Student: The target is molybdopterin-guanine dinucleotide biosynthesis protein B from Peribacillus: MTAIFQICGFQNSGKTTLLTALIQALKDKGVESAVIKHHGHGGPLAVRENQKDSEKYLQAGAVVSLAAGRRDLQLLANVKEWDLERKIQFMSFFNPDLILIEGYKYEKYPKAVLLKNKEDAALIDETLNVKAAVYWPEAEEGLIQKKVLSI

The starting minibinder is: MPEIKVYVSGRVVEIESENGKKYKAFQFKDESDLENLAVVVYKGKDEEGNPEFYIFFVPKSEEKEFEKKIEKELK

Here is the predicted structure of the unmutated complex.
């Protein structure tokens, strides 16, 4: 099984910046990563111009379309309600060392949480398996801070 | 499933939630600090040879010294 790590936080909490930094650090150490992002609004995903033929195939009734180039793959799929575990299983086909998940805050996997505002502090208690937090000063009003520690 | 070990270094505080759970956290001083957070990764193996990952959140100014320290300690 591939290792799984989540980064959770509300909109504009710095998730993309932190996730990008993590991907780069992993790459620098020869660790191959895959990324799953939760699409929080539930509407359809945008389709890029170079994916229009594949979209036509899905509209005609195909459940999945794979366009293969020399160095890349583009996949569009119209799947019924995959849960996160099934998405992880799919991404594991690419044999990554680690799957990074942006969002899915109620899932069980090890995670870091990003807290930007005092209202975000509730996220610590709402989520499972929090290994670390990253927080801005505005979030301090929602937290009980004991002391400064070093590792 | 390979284990992920996560640590926070540098500007570490202990925070306590309303439910009494305690966590180690990296504290930003302001919004410009987001660019000053570095992530250091170490890929290791446990005693059985299974892969394990260490993820460290550290101040960017300390990143290089921290990497050297972890390379020695975790080999």
């Amino acid at each position: 099984m591939t290792a799984i790590f989540q980064i959770c936080g509300f909109q504009n909490s710095g998730k993309t910046t932190l996730l990008t930094a993590l991907i780069q650090a992993l790459k620098d150490k020869g660790v191959e990563s895959a990324v799953i992002k939760h699409h929080g609004h539930g509407g359809p995903l945008a389709v890029r111009e170079n994916q229009k033929d594949s979209e036509k195939y899905l509209q005609a009734g195909a459940v999945v379309s794979l366009a293969a180039g020399r160095r890349d793959l583009q996949l569009l799929a119209n799947v019924k309600e995959w849960d996160l575990e099934r998405k992880i299983q799919f991404m594991s086909f690419f044999n990554p060392d680690l799957i990074l998940i942006e969002g899915y805050k109620y899932e069980k996997y090890p995670k870091a949480v990003l807290l930007k505002n005092k209202e975000d502090a509730a996220l610590i208690d709402e989520t499972l398996n929090v290994k670390a937090a990253v927080y801005w000063p505005e979030a301090e009003e929602g937290l009980i801070q004991k002391k400064v520690l070093s590792i | 499933m390979p284990e992920i070990k996560v640590y926070v270094s540098g500007r570490v505080v202990e925070i306590e939630s309303e439910n009494g759970k305690k966590y180690k956290a990296f504290q930003f001083k302001d919004e410009s600090d987001l660019e000053n957070l570095a992530v250091v990764v170490y890929k290791g193996k446990d005693e059985e040879g299974n892969p394990e990952f260490y993820i460290f959140f550290v101040p960017k100014s300390e990143e290089k010294e921290f990497e050297k320290k972890i390379e020695k300690e975790l080999k």

Tutor: All structures and binding outcomes here are computed predictions, not measurements.

Student: The first mutant makes two loop replacements in the binder, E18D and F28P. E18's backbone hydrogen-bonds to target D125, while F28 rests against target V134, Y135 and W136, with a backbone bond to Y135. What happens?

Tutor: Predicted affinity is about the same, so the starting design remains the incumbent. D18 keeps its bond, though near D125's like charge. Proline, which lacks a backbone NH, loses the Y135 bond but still contacts V134 and W136.

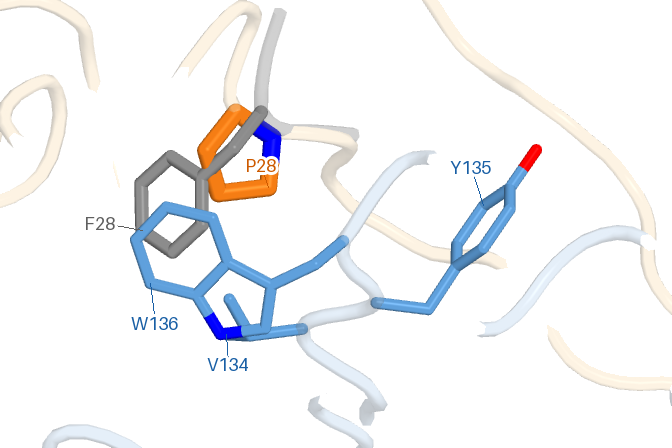
F28P beside target V134, Y135 and W136, with the old side chain gray, the new one orange and target residues blue. Here and below, any dashes link polar atoms that lie close in one sampled model; the text counts only contacts that most of the models share.

Student: What about V12P? V12, on the second strand, only grazes target V148 and I151.

Tutor: It scores above the incumbent and takes its place. P12 forms a backbone hydrogen bond with target L149, which may extend the strand pairing.

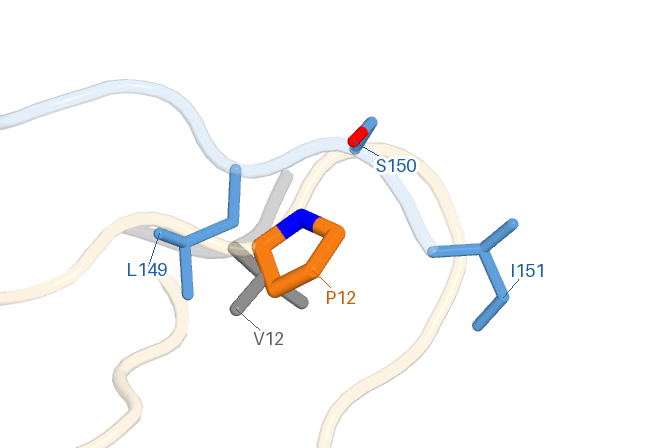
V12P near target L149, S150 and I151.

Student: Next come D30Q and F57L. Loop residue D30 brushes target W136 and P137; F57, on the fifth strand, presses against target L18, A112 and A132.

Tutor: Predicted affinity is lower. Q30 finds no stable partner, and L57 hardly reaches target L18 and V134. Leucine may underfill the ring's hydrophobic site, though either replacement could contribute.

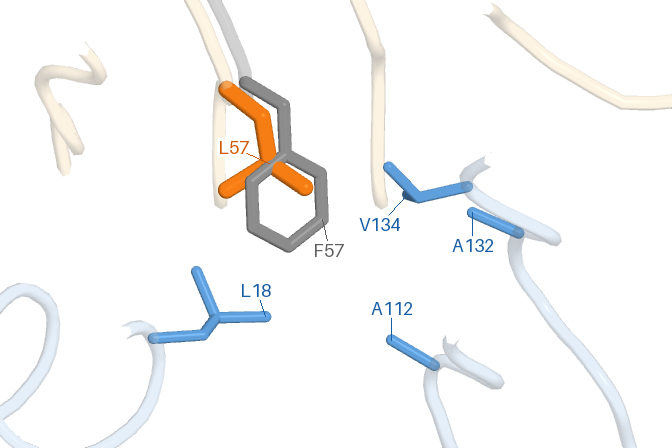
F57L among target L18, A112, A132 and V134.

Student: And Q27V with K43L? On the third strand, Q27 lies against target Y135 and hydrogen-bonds to E140. On the fourth, K43 contacts target V31 and forms a salt bridge with D97.

Tutor: This mutant scores far below the incumbent. Its placement on the target is too uncertain to read contacts from. Neither new side chain can make those polar bonds, a possible cause.

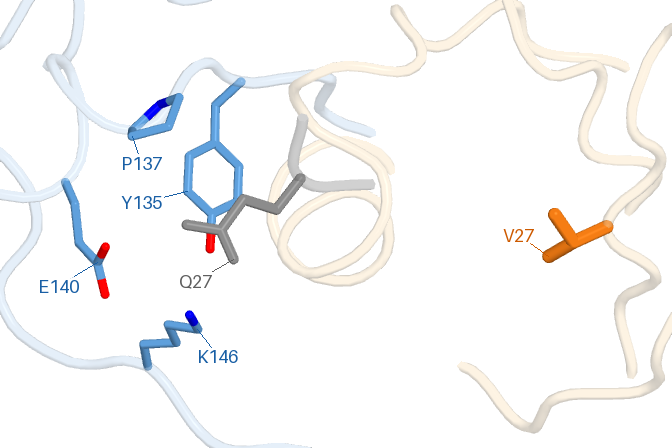
Q27V, laid onto the earlier design's pose, near target Y135, P137 and E140.

Student: How do I15V and F57V fare? I15, on the second strand, contacts target Y135 and L143, and F57 still meets target L18, A112 and A132.

Tutor: Predicted affinity is much lower. V15 retains only L143, and V57 only L18. Shrinking both probably leaves hydrophobic gaps, but their shares cannot be separated.

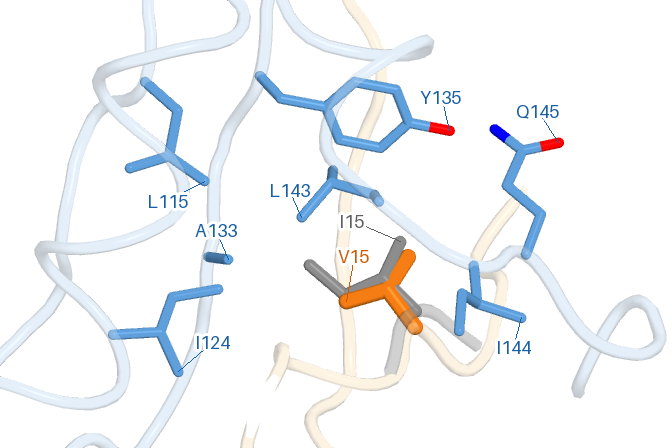
I15V near target I124, Y135 and L143.

Student: Take I4S and R11Q. The binder's I4, on its first strand, sits against target A3, I4 and F5. R11, in a loop, skims target V148.

Tutor: The pair scores below the incumbent. S4 keeps only A3, and Q11 has no lasting contact. A small polar serine plausibly suits this greasy patch poorly.

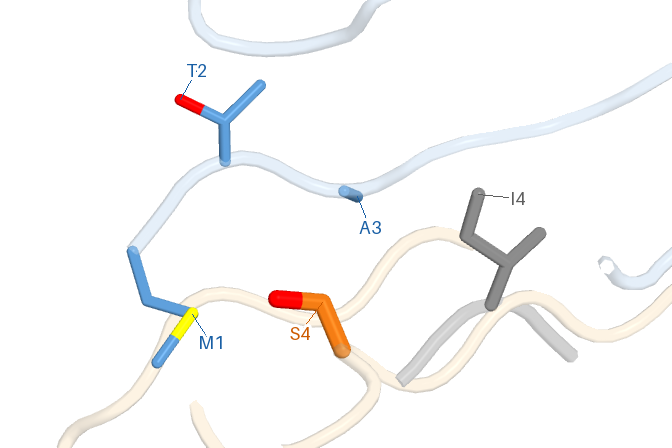
I4S, with the old binder laid onto the new pose, near target M1, T2 and A3.

Student: What of Y23L and F26Y, both on the third strand? Y23 leans on target I124 and V130, and F26 makes backbone bonds with target A133 and Y135.

Tutor: Predicted affinity is higher, making this the incumbent. L23 contacts target I124, A132 and A133, while Y26 preserves the backbone bonds. Leucine may nestle closer to the target strand, although the added hydroxyl at 26 could also matter.

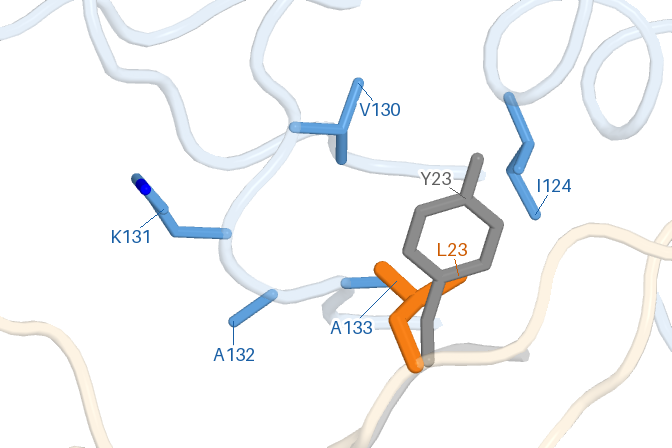
Y23L among target I124, V130, A132 and A133.

Student: Now E14D and L23F. E14, on the second strand, pairs with the backbone of target K146, and L23 has the contacts you just named.

Tutor: That scores below the incumbent. D14 loses the pairing, and F23 meets target I124 and V130, as tyrosine did. Rings may fit this spot less well, but aspartate also tends to disfavor strands.

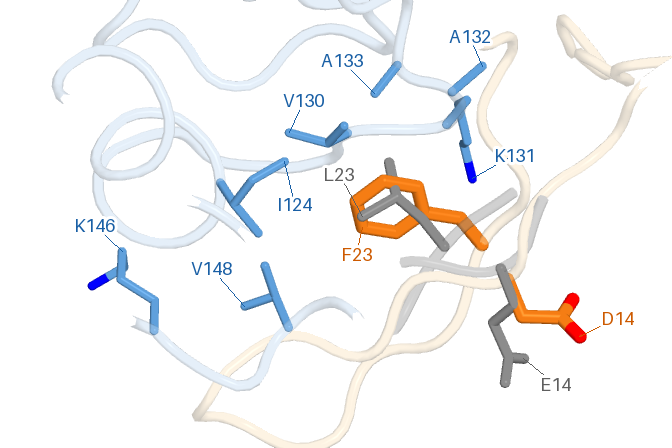
L23F and E14D with target I124, V130, A132, A133 and K146.

Student: On the second strand, what do V13E and E16D do? V13 lightly touches target Y135, K146 and V148. E16 bonds to target I144's backbone and makes a salt bridge with K146.

Tutor: They leave predicted affinity lower. E13 gains a hydrogen bond to target S150's backbone, and D16 keeps I144 but loses the salt bridge, perhaps because it is shorter.

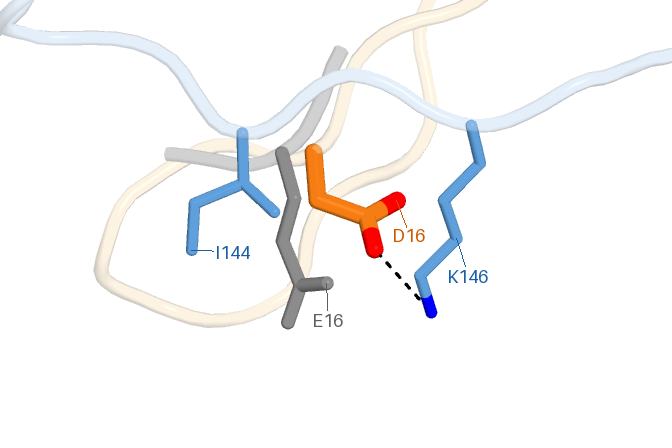
E16D beside target I144 and K146.

Student: Consider Q27K with F28P. Q27 hydrogen-bonds to target Y135 and E140; F28 lies along target V134, Y135 and W136, with its backbone bond to Y135.

Tutor: This one scores below the incumbent. K27 gains a salt bridge with E140, but both residues lose their hydrogen bonds to Y135. Since F28P was tolerated alongside E18D, the cost may lie in lysine or the combination.

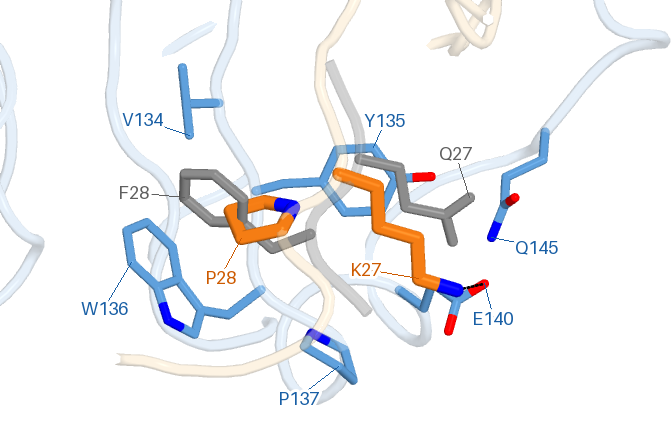
F28P and Q27K near target V134, Y135, W136, P137 and E140.

Student: And D30P alone? D30 has only glancing contact with target W136 and P137.

Tutor: Predicted affinity is far lower. P30 has no consistent target contact. So little lost contact hardly explains the drop; proline may distort the loop.

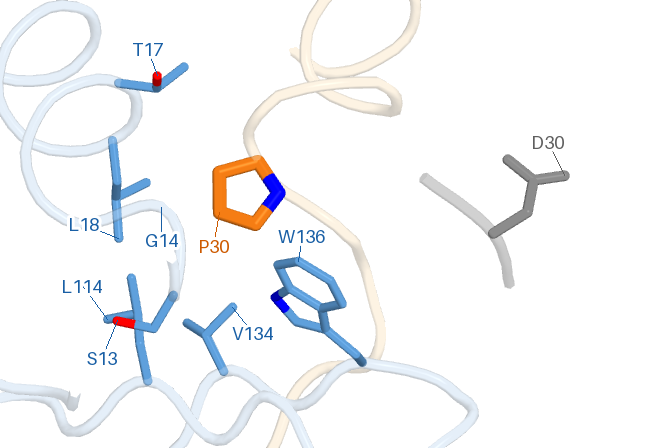
D30P, with the old binder laid onto the new pose, near target T17, V134 and W136.

Student: How about Y26I and K43F? Y26 pairs with the backbone of target A133 and Y135, and K43 rests on target V31.

Tutor: The incumbent scores above this mutant. I26 keeps the pairing and adds target V134, while F43 scarcely meets V31. Losing a positive charge near target D97 may hurt, though that bridge is not always present.

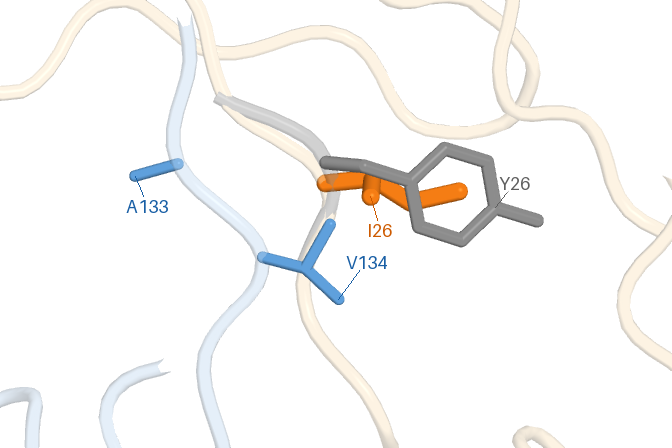
Y26I beside target A133 and V134.

Student: Then I4L and K24L? Binder I4 contacts target A3, I4 and F5, and K24, on the third strand, bonds to target A133's backbone.

Tutor: Predicted affinity is essentially unchanged, and the incumbent stays. L4 meets target F5 and P110, and L24 keeps the bond. Another sizeable hydrophobe seems acceptable at 4, and backbone pairing at 24 does not require lysine.

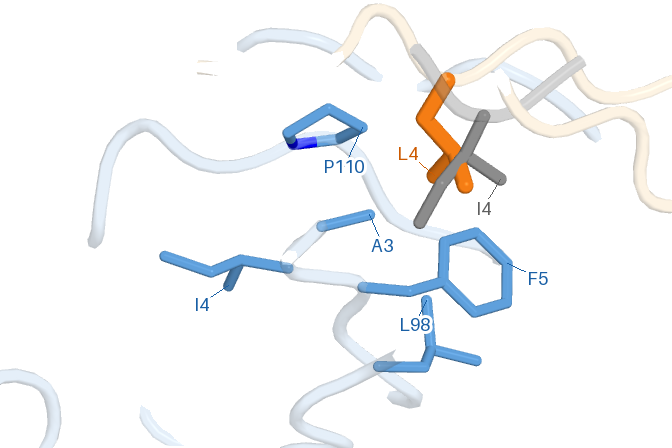
I4L near target A3, I4, F5 and P110.

Student: What follows from D30R and F53I? D30 brushes target W136 and P137, while F53, on the fifth strand, covers target A3, V31 and L98.

Tutor: It scores level with the incumbent and is not kept. R30 stays peripheral, and I53 only skims target L26 and V31. New contacts, including binder V8 with target F5, may compensate.

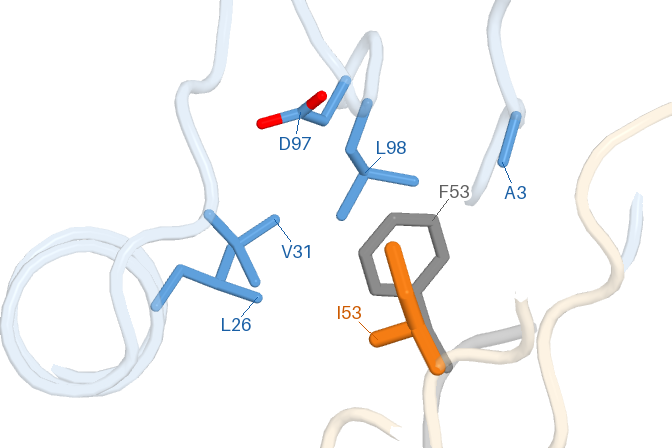
F53I near target A3, L26, V31 and L98.

Student: Suppose P12V comes with F28N. P12 now just grazes target V148; F28 contacts target V134, Y135 and W136 and bonds to Y135's backbone.

Tutor: Predicted affinity is higher, and this becomes the incumbent. V12 bonds to target L149's backbone and rests against it. N28 keeps the backbone pairing and W136 contact, and adds a side-chain hydrogen bond to Y135's backbone. That bond may help, but neither replacement is isolated, and the L149 bond has appeared with both proline and valine.

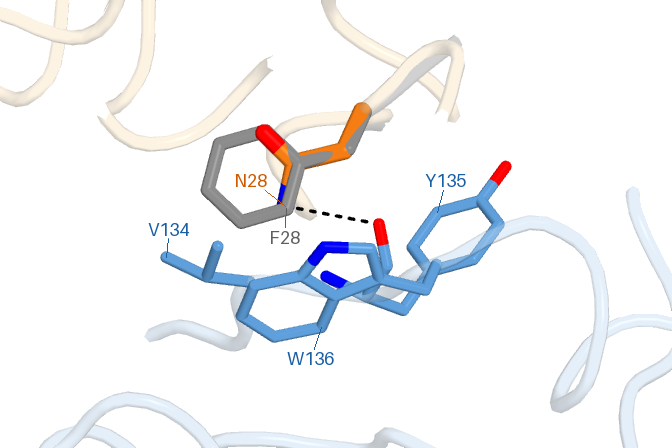
F28N beside target V134, Y135 and W136.

Student: What about M1W and V13Q? The binder's M1 barely reaches the target's M1, and V13 lies on target Y135 and V148.

Tutor: It scores below the incumbent. W1 gains target T2, I4 and I88, while Q13 loses V148. As with glutamate, a polar residue at 13 may fit less well than valine.

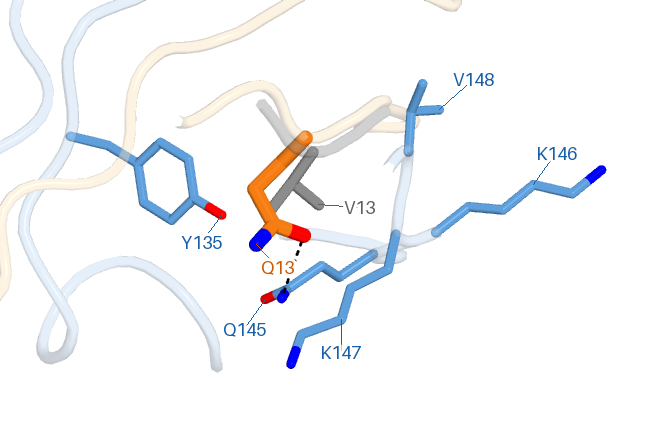
V13Q near target Y135 and V148.

Student: And V12I with I15A? V12 pairs with target L149, and I15 contacts target I124, Y135 and L143.

Tutor: Predicted affinity is much lower. I12 pairs with target V148 instead, suggesting a slipped strand, and A15 retains only L143. Once again, a smaller residue at 15 accompanies a large loss, though never on its own.

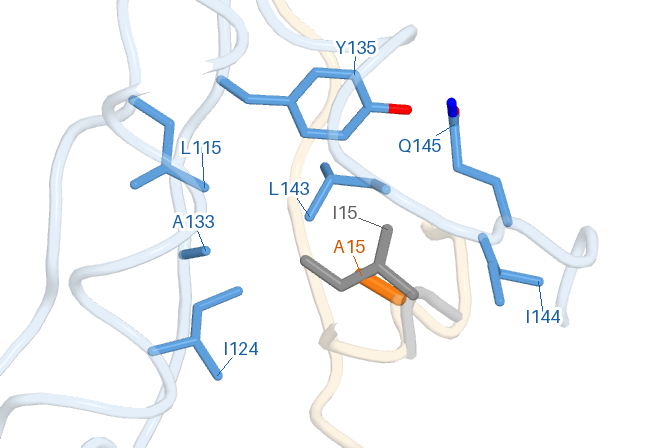
I15A near target I124, Y135 and L143.

Student: Which design is best overall?

Tutor: The one carrying Y23L, F26Y and F28N, with valine restored at 12. Its predicted affinity is far higher than the start's, and its modelled interface is confident: MPEIKVYVSGRVVEIESENGKKLKAYQNKDESDLENLAVVVYKGKDEEGNPEFYIFFVPKSEEKEFEKKIEKELK

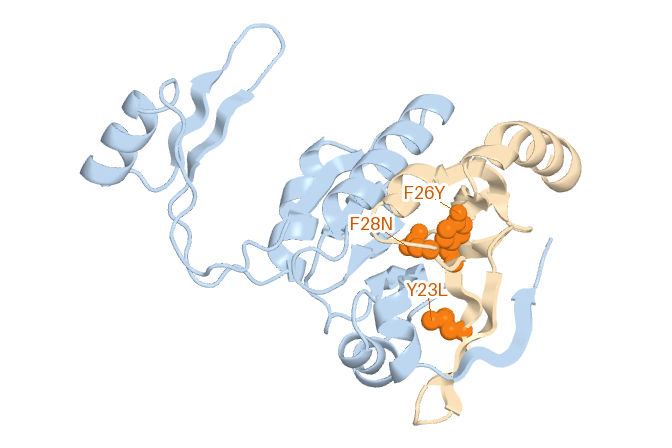
The final complex, target pale blue and binder pale orange, with side chains that differ from the start as orange spheres.

Student: So what does this target want from a binder?

Tutor: The predictions favor backbone pairing supported by hydrophobic packing. Binder positions 24, 26 and 28 pair with target A133 and Y135, and 12, 14 and 16 with the target strand from I144 to L149. They favor sizeable hydrophobes at 4, 15 and 57, valine at 13 and leucine at 23, while V39, V41 and I55 cover the target helix around L22 and A25.

Among polar residues, they favor Q27 and N28 by target Y135, E16 near target K146, and K43 near target D97. Most of this rests on paired replacements, so individual preferences are tentative. The predictions argue against shrinking 15 and 57, putting polar residues at 4 or 13, stripping polarity from 27 and 43 together, and, most directly, placing proline at 30.